# Shaping a minibinder for NikE

A phenylalanine on a strand marks the binding site on NikE, the nickel import ATP-binding protein of Rhodospirillum rubrum. Around it lie nonpolar side chains, loops with accessible backbone, and several arginines.

Target sequence: MSPLLTARAASKSYRTVSLVGRSPAKTVLSEATVTLSEGETVALLGRSGSGKSTLARLLLGLEKPDHGTIAFRGRPLGGFSRAEWRAFRGAVQMVFQDSLGAVNPRHRVGRIIGEPLRHLTTLDDAGRAARRDALLRQVGLTPEDADKLPQQMSGGQLQRVCIARALAPGPRLLVLDEAVSNLDLMLQIQMIDLLKDLQRQTGMAYLFVTHDLRLVERFCQRVIVLDEGKIVEEAPVTGAQRFEHPASRALQRAILPARPAAASVGDDEGGRRSATR

Starting binder, 66 residues: MAPETEEEFEEKLKEFQEVAEKVLKKIDPKNKKAIAKFERYAEIQRFNVLQYGVDPDDLFDFLDLL

Predicted structure:
């Protein structure tokens, strides 16, 4: 089966420049290899600073790797024609963690969702309006929400707007870069349920970039662990996840409670409430 | 329009950087909170320009709200 998107031995370094001078290059990714297939839900798990967001941006062609290759459906990005780039931009989309920071607060929701339609599709004005209204419904909002400003929406609603914007070109892969991390637990569950419904409707793949193993266990089929710029472990997601690498175990320990009291009957892991609470 | 060639990527990114730098200069350098807010917004918008083709001049028309 041909992969949808591949990073092969991808490396990336950055420099900072200050008034005093510039720092040595800091390597953020070292020889990262990832393969994503159609219809998969894959977690990219790691601590803040592990290189997760950098790898996601490389996969989307938003930055170039210093070494290695990114390939879409077997074809390296570097040789793409104008038509191939347009198709790639439509096929692979990203949603950022900070929904308020991802939008211009003076733009109405309808304009925000319509930006990809104007730039990445050939729809006329009527087609764009119809698509916008359909996208709002797909994410559990209404066409009337198109007239609202971001300030008139909750954080969960605004993230649904950002998802609708990313869905607009009809993607095959949606990269979710800590996209639910700012929401409380109930809103996180509602958003994951929405994403599952969207996947059933579209057949799209997801790359779920997160540091939270609990969400991975609820949502993802496979997990890739990134630590200090390197992929250190890759495994199927199971209900009794067992990792071997110390960095992976540390992430697992960070979410586990202290050893439970012997008589605790009120709580379980996974956010469900029992009748004994 | 979203960039369609490597040259268009470089050009669009340069255009974005020039607009962002002009806007940053309008913020009081002692107002650390406004600068941090601007920098976070600008970092995300760099990718929206590249991903969606948003006009850089449309990104910063709200500085009075910072």
């Amino acid at each position: 089966m041909s992969p949808l998107l591949t990073a092969r031995a991808a490396s990336k370094s950055y420099r900072t420049v200050s008034l005093v001078g510039r720092s040595p290059a800091k390597t953020v990714l070292s020889e990262a290899t990832v393969t994503l297939s159609e219809g998969e839900t894959v977690a990219l798990l790691g601590r803040s600073g592990s290189g997760k967001s950098t790898l996601a941006r490389l996969l989307l062609g938003l930055e170039k790797p210093d070494h290695g290759t990114i390939a879409f459906r077997g074809r390296p990005l570097g040789g793409f024609s104008r038509a191939e780039w347009r198709a790639f931009r439509g096929a692979v989309q990203m949603v950022f963690q900070d929904s308020l920071g991802a939008v211009n607060p003076r733009h109405r929701v309808g304009r925000i969702i319509g930006e990809p339609l104007r730039h990445l599709t050939t729809l006329d004005d009527a087609g764009r309006a119809a698509r916008r209204d359909a996208l709002l419904r797909q994410v559990g909002l209404t066409p009337e929400d198109a007239d609202k400003l971001p300030q008139q929406m909750s954080g969960g609603q605004l993230q649904r707007v950002c998802i609708a914007r990313a869905l607009a070109p009809g993607p095959r892969l949606l990269v979710l870069d800590e996209a639910v991390s700012n929401l409380d637990l109930m809103l996180q569950i509602q958003m994951i349920d929405l994403l599952k419904d969207l996947q059933r409707q579209t057949g799209m793949a997801y790359l779920f970039v997160t540091h939270d193993l609990r969400l991975v266990e609820r949502f993802c089929q496979r997990v890739i662990v990134l630590d200090e710029g390197k992929i250190v472990e890759e495994a199927p997601v199971t209900g009794a996840q067992r990792f071997e690498h110390p960095a992976s175990r540390a992430l697992q320990r960070a979410i586990l409670p202290a050893r439970p009291a012997a008589a605790s009957v009120g709580d379980d892991e996974g956010g469900r409430r029992s009748a004994t609470r | 329009m979203a960039p369609e060639t490597e040259e268009e990527f470089e050009e669009k990114l340069k255009e974005f950087q020039e607009v962002a730098e002009k806007v940053l200069k309008k913020i009081d350098p002692k107002n650390k909170k406004a600068i941090a807010k601007f920098e976070r917004y600008a970092e995300i918008q760099r990718f929206n320009v590249l991903q969606y083709g948003v006009d850089p001049d449309d990104l910063f028309d709200f500085l009075d709200l910072l």

The binder's second helix covers target F96 and L62, while acidic residues near both ends of its chain meet the target's positive charges. Each mutant is made from the current lead, the best design so far. All structures and binding effects here come from computation, not experiment.

## 1. R46N and F47Y

What happens when helix 2 gives up an arginine and gains a hydroxyl next door?

Result: The mutant scores about level with the start, which remains the current lead. Y47 keeps the ring against target L62 and F96 and adds a hydrogen bond to the backbone of target M94. N46, however, loses the salt bridge to target E63. The effects may cancel, or both may be small.

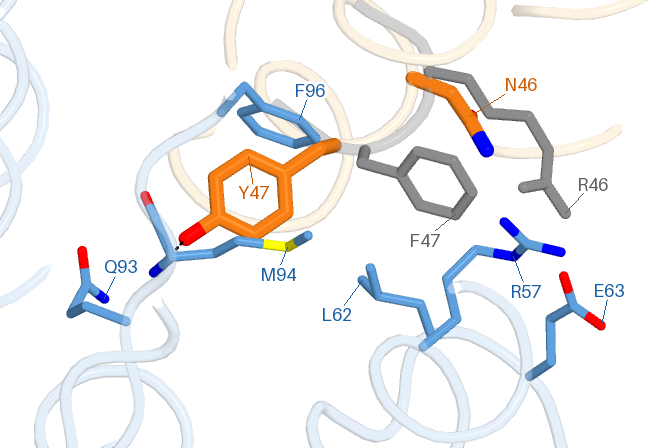
F47Y and R46N, with old side chains in gray, new ones in orange, and target residues including L62, E63, M94 and F96 in blue. Only one of the repeated predictions is pictured each time, with dashes for its possible hydrogen bonds; the discussion ignores those that don't recur across predictions.

## 2. T5S and Y52A

How does the binder respond to smaller side chains in its opening loop and helix 2?

Result: The pair is predicted to weaken binding and is dropped. Binder Y52 hydrogen-bonds to target Q93 and rests against P116 and R165, contacts that alanine cannot keep. S5 also loses the threonine's contact with target R82. Removing the large ring is a plausible cause, though neither change is tested alone.

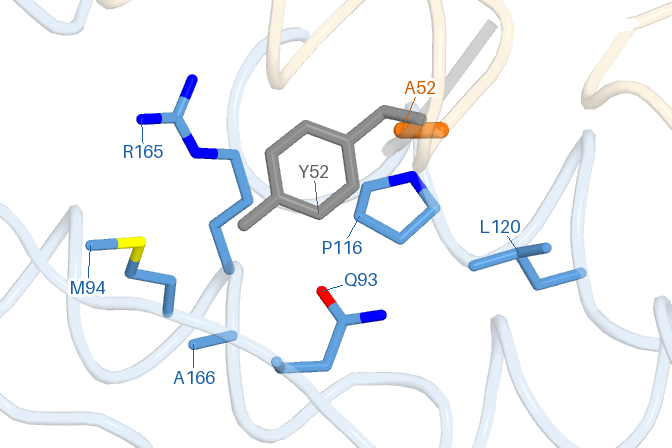
Y52A among target Q93, P116, L120 and R165.

## 3. V54S

Does a polar residue in the loop after helix 2 make a difference?

Result: Predicted binding is essentially unchanged, and valine stays. Binder V54 has no lasting contact in this design, and serine only grazes target E115, so there seems little to gain or lose here.

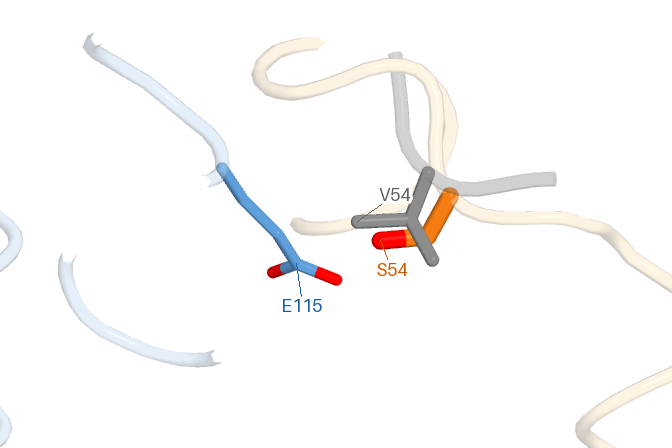
V54S beside target E115.

## 4. L50W and Q51S

What comes of enlarging one helix 2 residue and shrinking its neighbor?

Result: The mutant scores on a par with the current lead and is not kept. Where leucine meets target L62, W50 also reaches G61, W85, F88 and R89. Binder S51 replaces the glutamine's glancing contacts with a hydrogen bond to target Q93. A broader footprint does not necessarily improve the prediction.

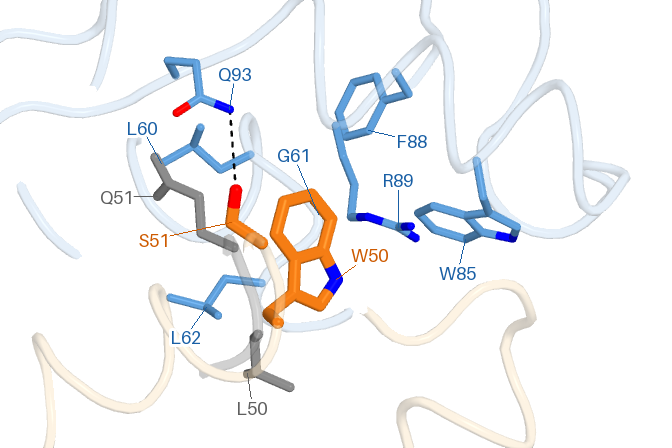
L50W and Q51S with target L62, W85, F88, R89 and Q93.

## 5. Y41I

What if isoleucine replaces a tyrosine in helix 2?

Result: This change is predicted to stabilize the complex greatly, and the mutant becomes the current lead. The tyrosine lies against target G101, which isoleucine only brushes. The new contacts appear in helix 3, where binder D61 settles against target N104 and binder F62 against target V103. The smaller side chain may let that helix sit closer to the target loop.

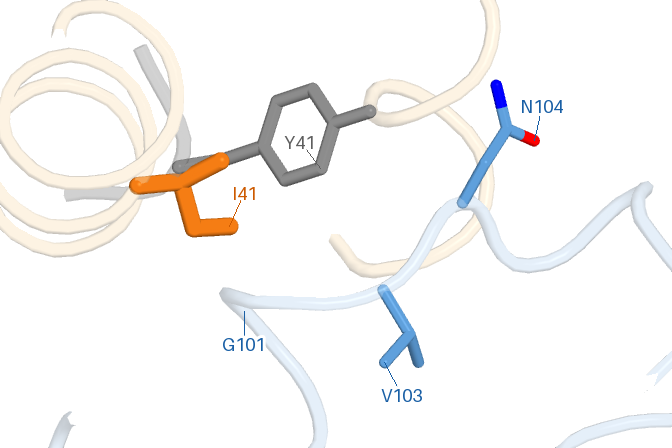
Y41I near target G101, V103 and N104.

## 6. A2V and F47Y

How does the tyrosine at binder position 47 fare alongside a valine near the N terminus?

Result: Together they are predicted to strengthen binding, and both join Y41I in the current lead. Binder A2 only skims target H119, whereas V2 makes a nonpolar contact with target L120. Y47 again hydrogen-bonds to the backbone of target M94, though it gives up contact with L60. This mutant alone cannot divide the credit.

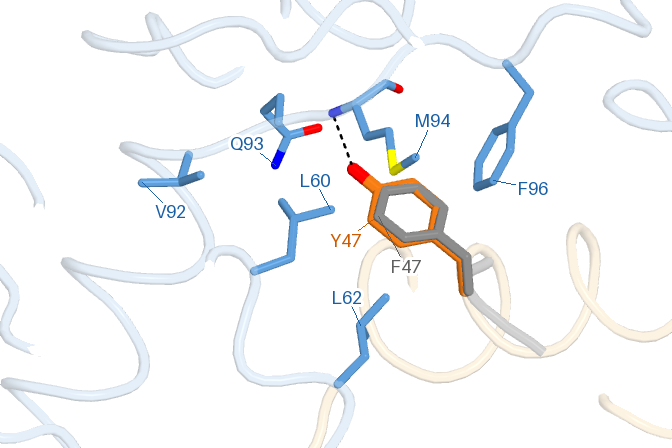
F47Y among target L60, L62, M94 and F96.

## 7. Q51V and Y52L

What follows when adjacent helix 2 residues both become aliphatic?

Result: The mutant scores above the current lead and takes its place. V51 stays against target R89 and L52 against target R165, while the old hydrogen bonds to target Q93 and the V92 backbone disappear. Binder L50 also regains contact with target L62. Arginine has a long hydrocarbon stem, which may explain why compact nonpolar neighbors suit this patch.

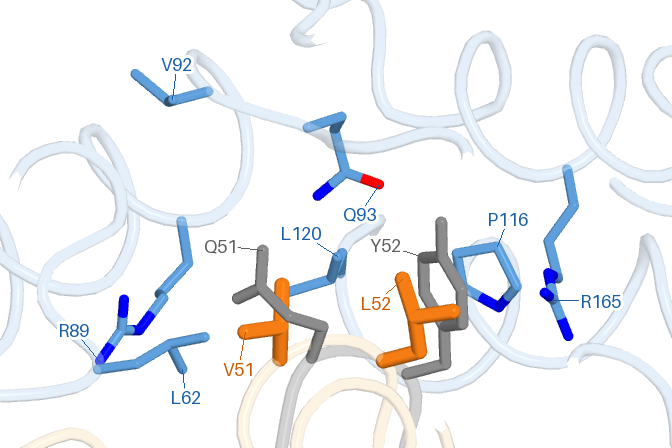
Q51V and Y52L with target R89, V92, Q93, P116 and R165.

## 8. E39L and L66I

Does it matter if helix 2 loses an acid and the last residue changes shape?

Result: Predicted binding hardly moves, so neither change is kept. L39 loses the glutamate's contact with target V20, which suggests that this contact contributes little. Neither leucine nor isoleucine at binder position 66 engages the target steadily.

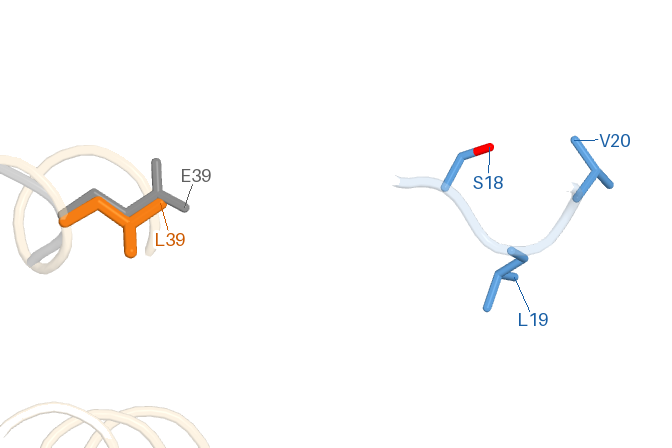
E39L near target S18, L19 and V20.

## 9. K26Y and F38L

What is the effect of adding a ring to helix 1 and removing one from helix 2?

Result: The mutant scores about the same, and the current lead stands. Neither binder position holds a lasting contact with the target before or after, which fits the flat outcome.

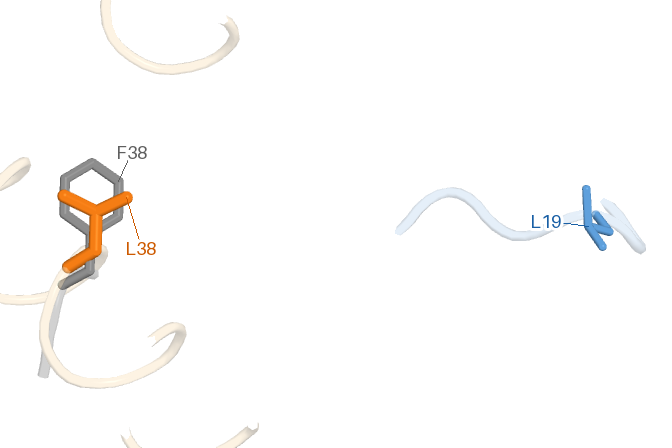
F38L with target L19.

## 10. E4L and R46M

What if charged residues in the opening loop and helix 2 turn nonpolar?

Result: The pair is predicted to destabilize the complex severely and is discarded. Binder E4 forms salt bridges with target R82 and R86, while leucine makes only faint contact with R82 and W85. M46 trades a hydrogen bond to the backbone of target L62 for contact with target L19. Since R46N is tolerated in mutant 1, the lost acid is the likelier cause, although it is not isolated.

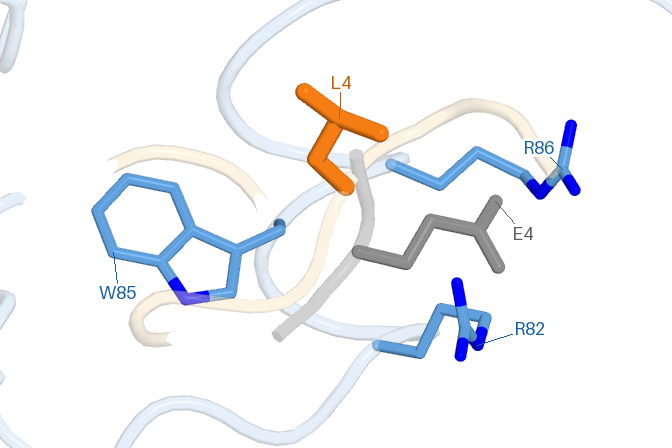
E4L beside target R82, W85 and R86.

## 11. R40K and F62L

How do a lysine in helix 2 and a leucine in helix 3 affect the complex?

Result: Its predicted stability is about the same, and the current lead is retained. Binder F62 spreads across target G101, V103, N104 and P105, while leucine keeps only P105, so the full ring appears dispensable. Binder position 40 has no steady partner either way.

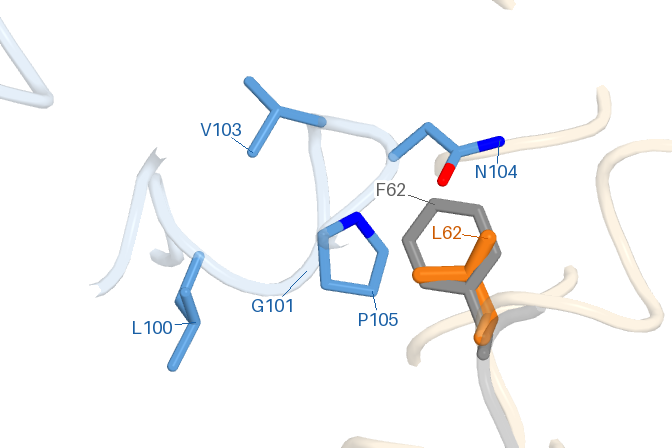
F62L with target G101, V103, N104 and P105.

## 12. Y47F

What happens when only the hydroxyl at binder position 47 is removed?

Result: The mutant scores roughly even with the current lead, which keeps Y47. Phenylalanine loses the hydrogen bond to the backbone of target M94 but still nestles against L62, M94 and F96. Elsewhere, binder R46 regains its salt bridge to target E63. The hydroxyl seems optional, which points indirectly to A2V as the useful change in mutant 6.

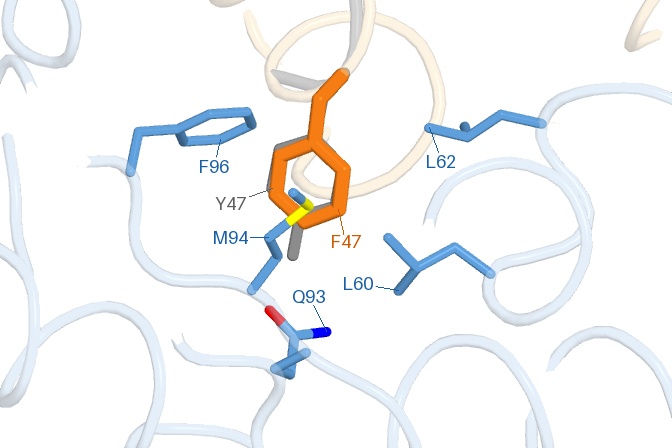
Y47F among target L60, L62, Q93, M94 and F96.

## 13. L24M and F62I

Do nonpolar swaps in helices 1 and 3 shift the balance?

Result: No clear shift in binding is predicted, and neither change is carried forward. M24 loses contact with target V20, and I62 only brushes target V103 and P105, while binder I41 now rests on target G101. As in mutant 11, a smaller nonpolar residue seems acceptable at binder position 62.

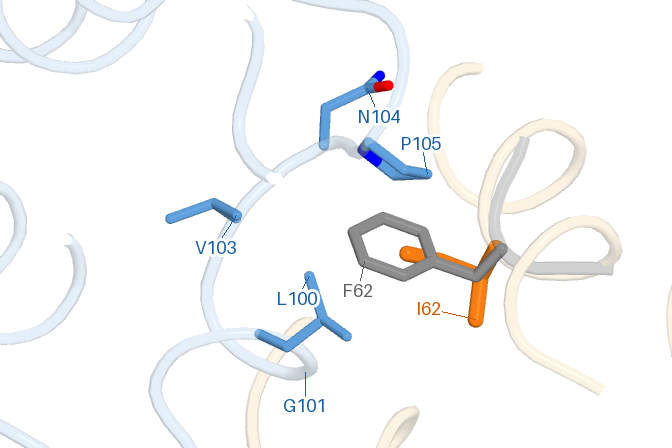
F62I with target G101, V103, N104 and P105.

## 14. N31L

What does leucine do in the loop between helices 1 and 2?

Result: It is predicted to weaken binding sharply, so asparagine stays. Neither residue has a steady target contact, so direct contacts do not explain the drop. Farther away, binder V2 leaves target L120 and binder E4 leaves target R82, despite gains such as a salt bridge from binder E43 to target R57. Asparagine often supports turns, and replacing it may alter how the N-terminal part of the binder sits.

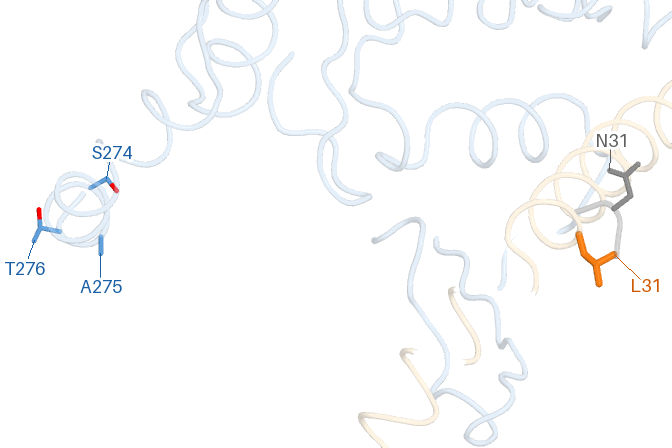
N31L with target S274, A275 and T276.

## 15. E39K and L50F

How does helix 2 take a charge reversal together with a new ring?

Result: The mutant scores far below the current lead and is set aside. F50 touches target L62 just as leucine does, and K39 loses the target V20 contact that seems dispensable in mutant 8. These contacts explain little, and bulk alone is doubtful because mutant 4 tolerates W50. The added positive charge may be unwelcome near an arginine-rich site, and binder V2 also loses target L120, but the cause remains unresolved.

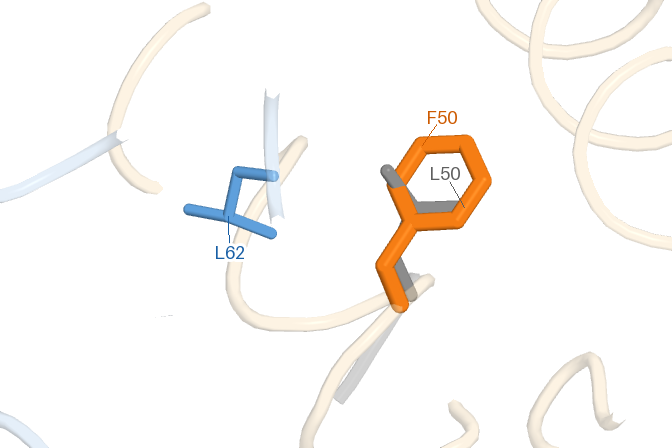
L50F beside target L62.

## What does NikE want from a binder?

The best design overall is mutant 7, which carries A2V, Y41I, F47Y, Q51V and Y52L. It scores far above the start, and its interface is predicted with confidence.

Final sequence: MVPETEEEFEEKLKEFQEVAEKVLKKIDPKNKKAIAKFERIAEIQRYNVLVLGVDPDDLFDFLDLL

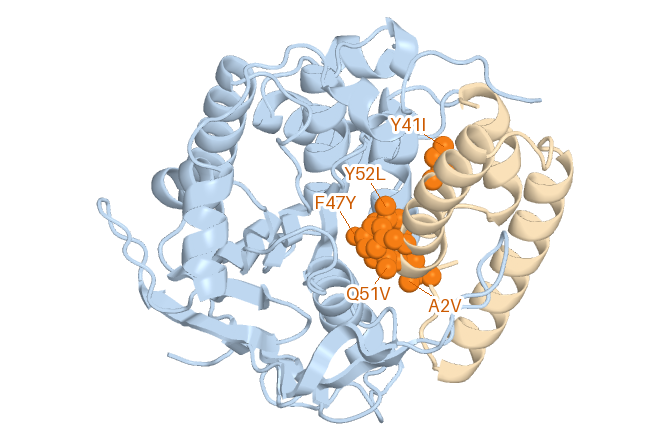
The whole final complex, with the target in pale blue, the binder in pale orange and side chains that differ from the start as orange spheres.

The predictions favor a central helix with I44 against target F96 and an aromatic ring at position 47, either phenylalanine or tyrosine, against target L62, M94 and F96. Binder Q45 and N48 hydrogen-bond to the backbone of target G101 and A102, though they, like I44, are never varied. The clearest single preference is isoleucine over tyrosine at binder position 41. Valine and leucine at 51 and 52 are favored as a pair, against target R89 and R165.

Around this center, the favored design places nonpolar V2 on target L120 and matches acids to positive charges: binder E4 and E8 by target R82, E4 also by R86, E6 by target K64, and D61 and D64 by target R106. Binder position 62 accepts phenylalanine, leucine or isoleucine.

The predictions argue against leucine in place of binder N31, even though it makes no steady target contact. They also suggest, from paired changes only, avoiding loss of the acid at binder position 4, alanine at 52, and lysine at 39 combined with phenylalanine at 50.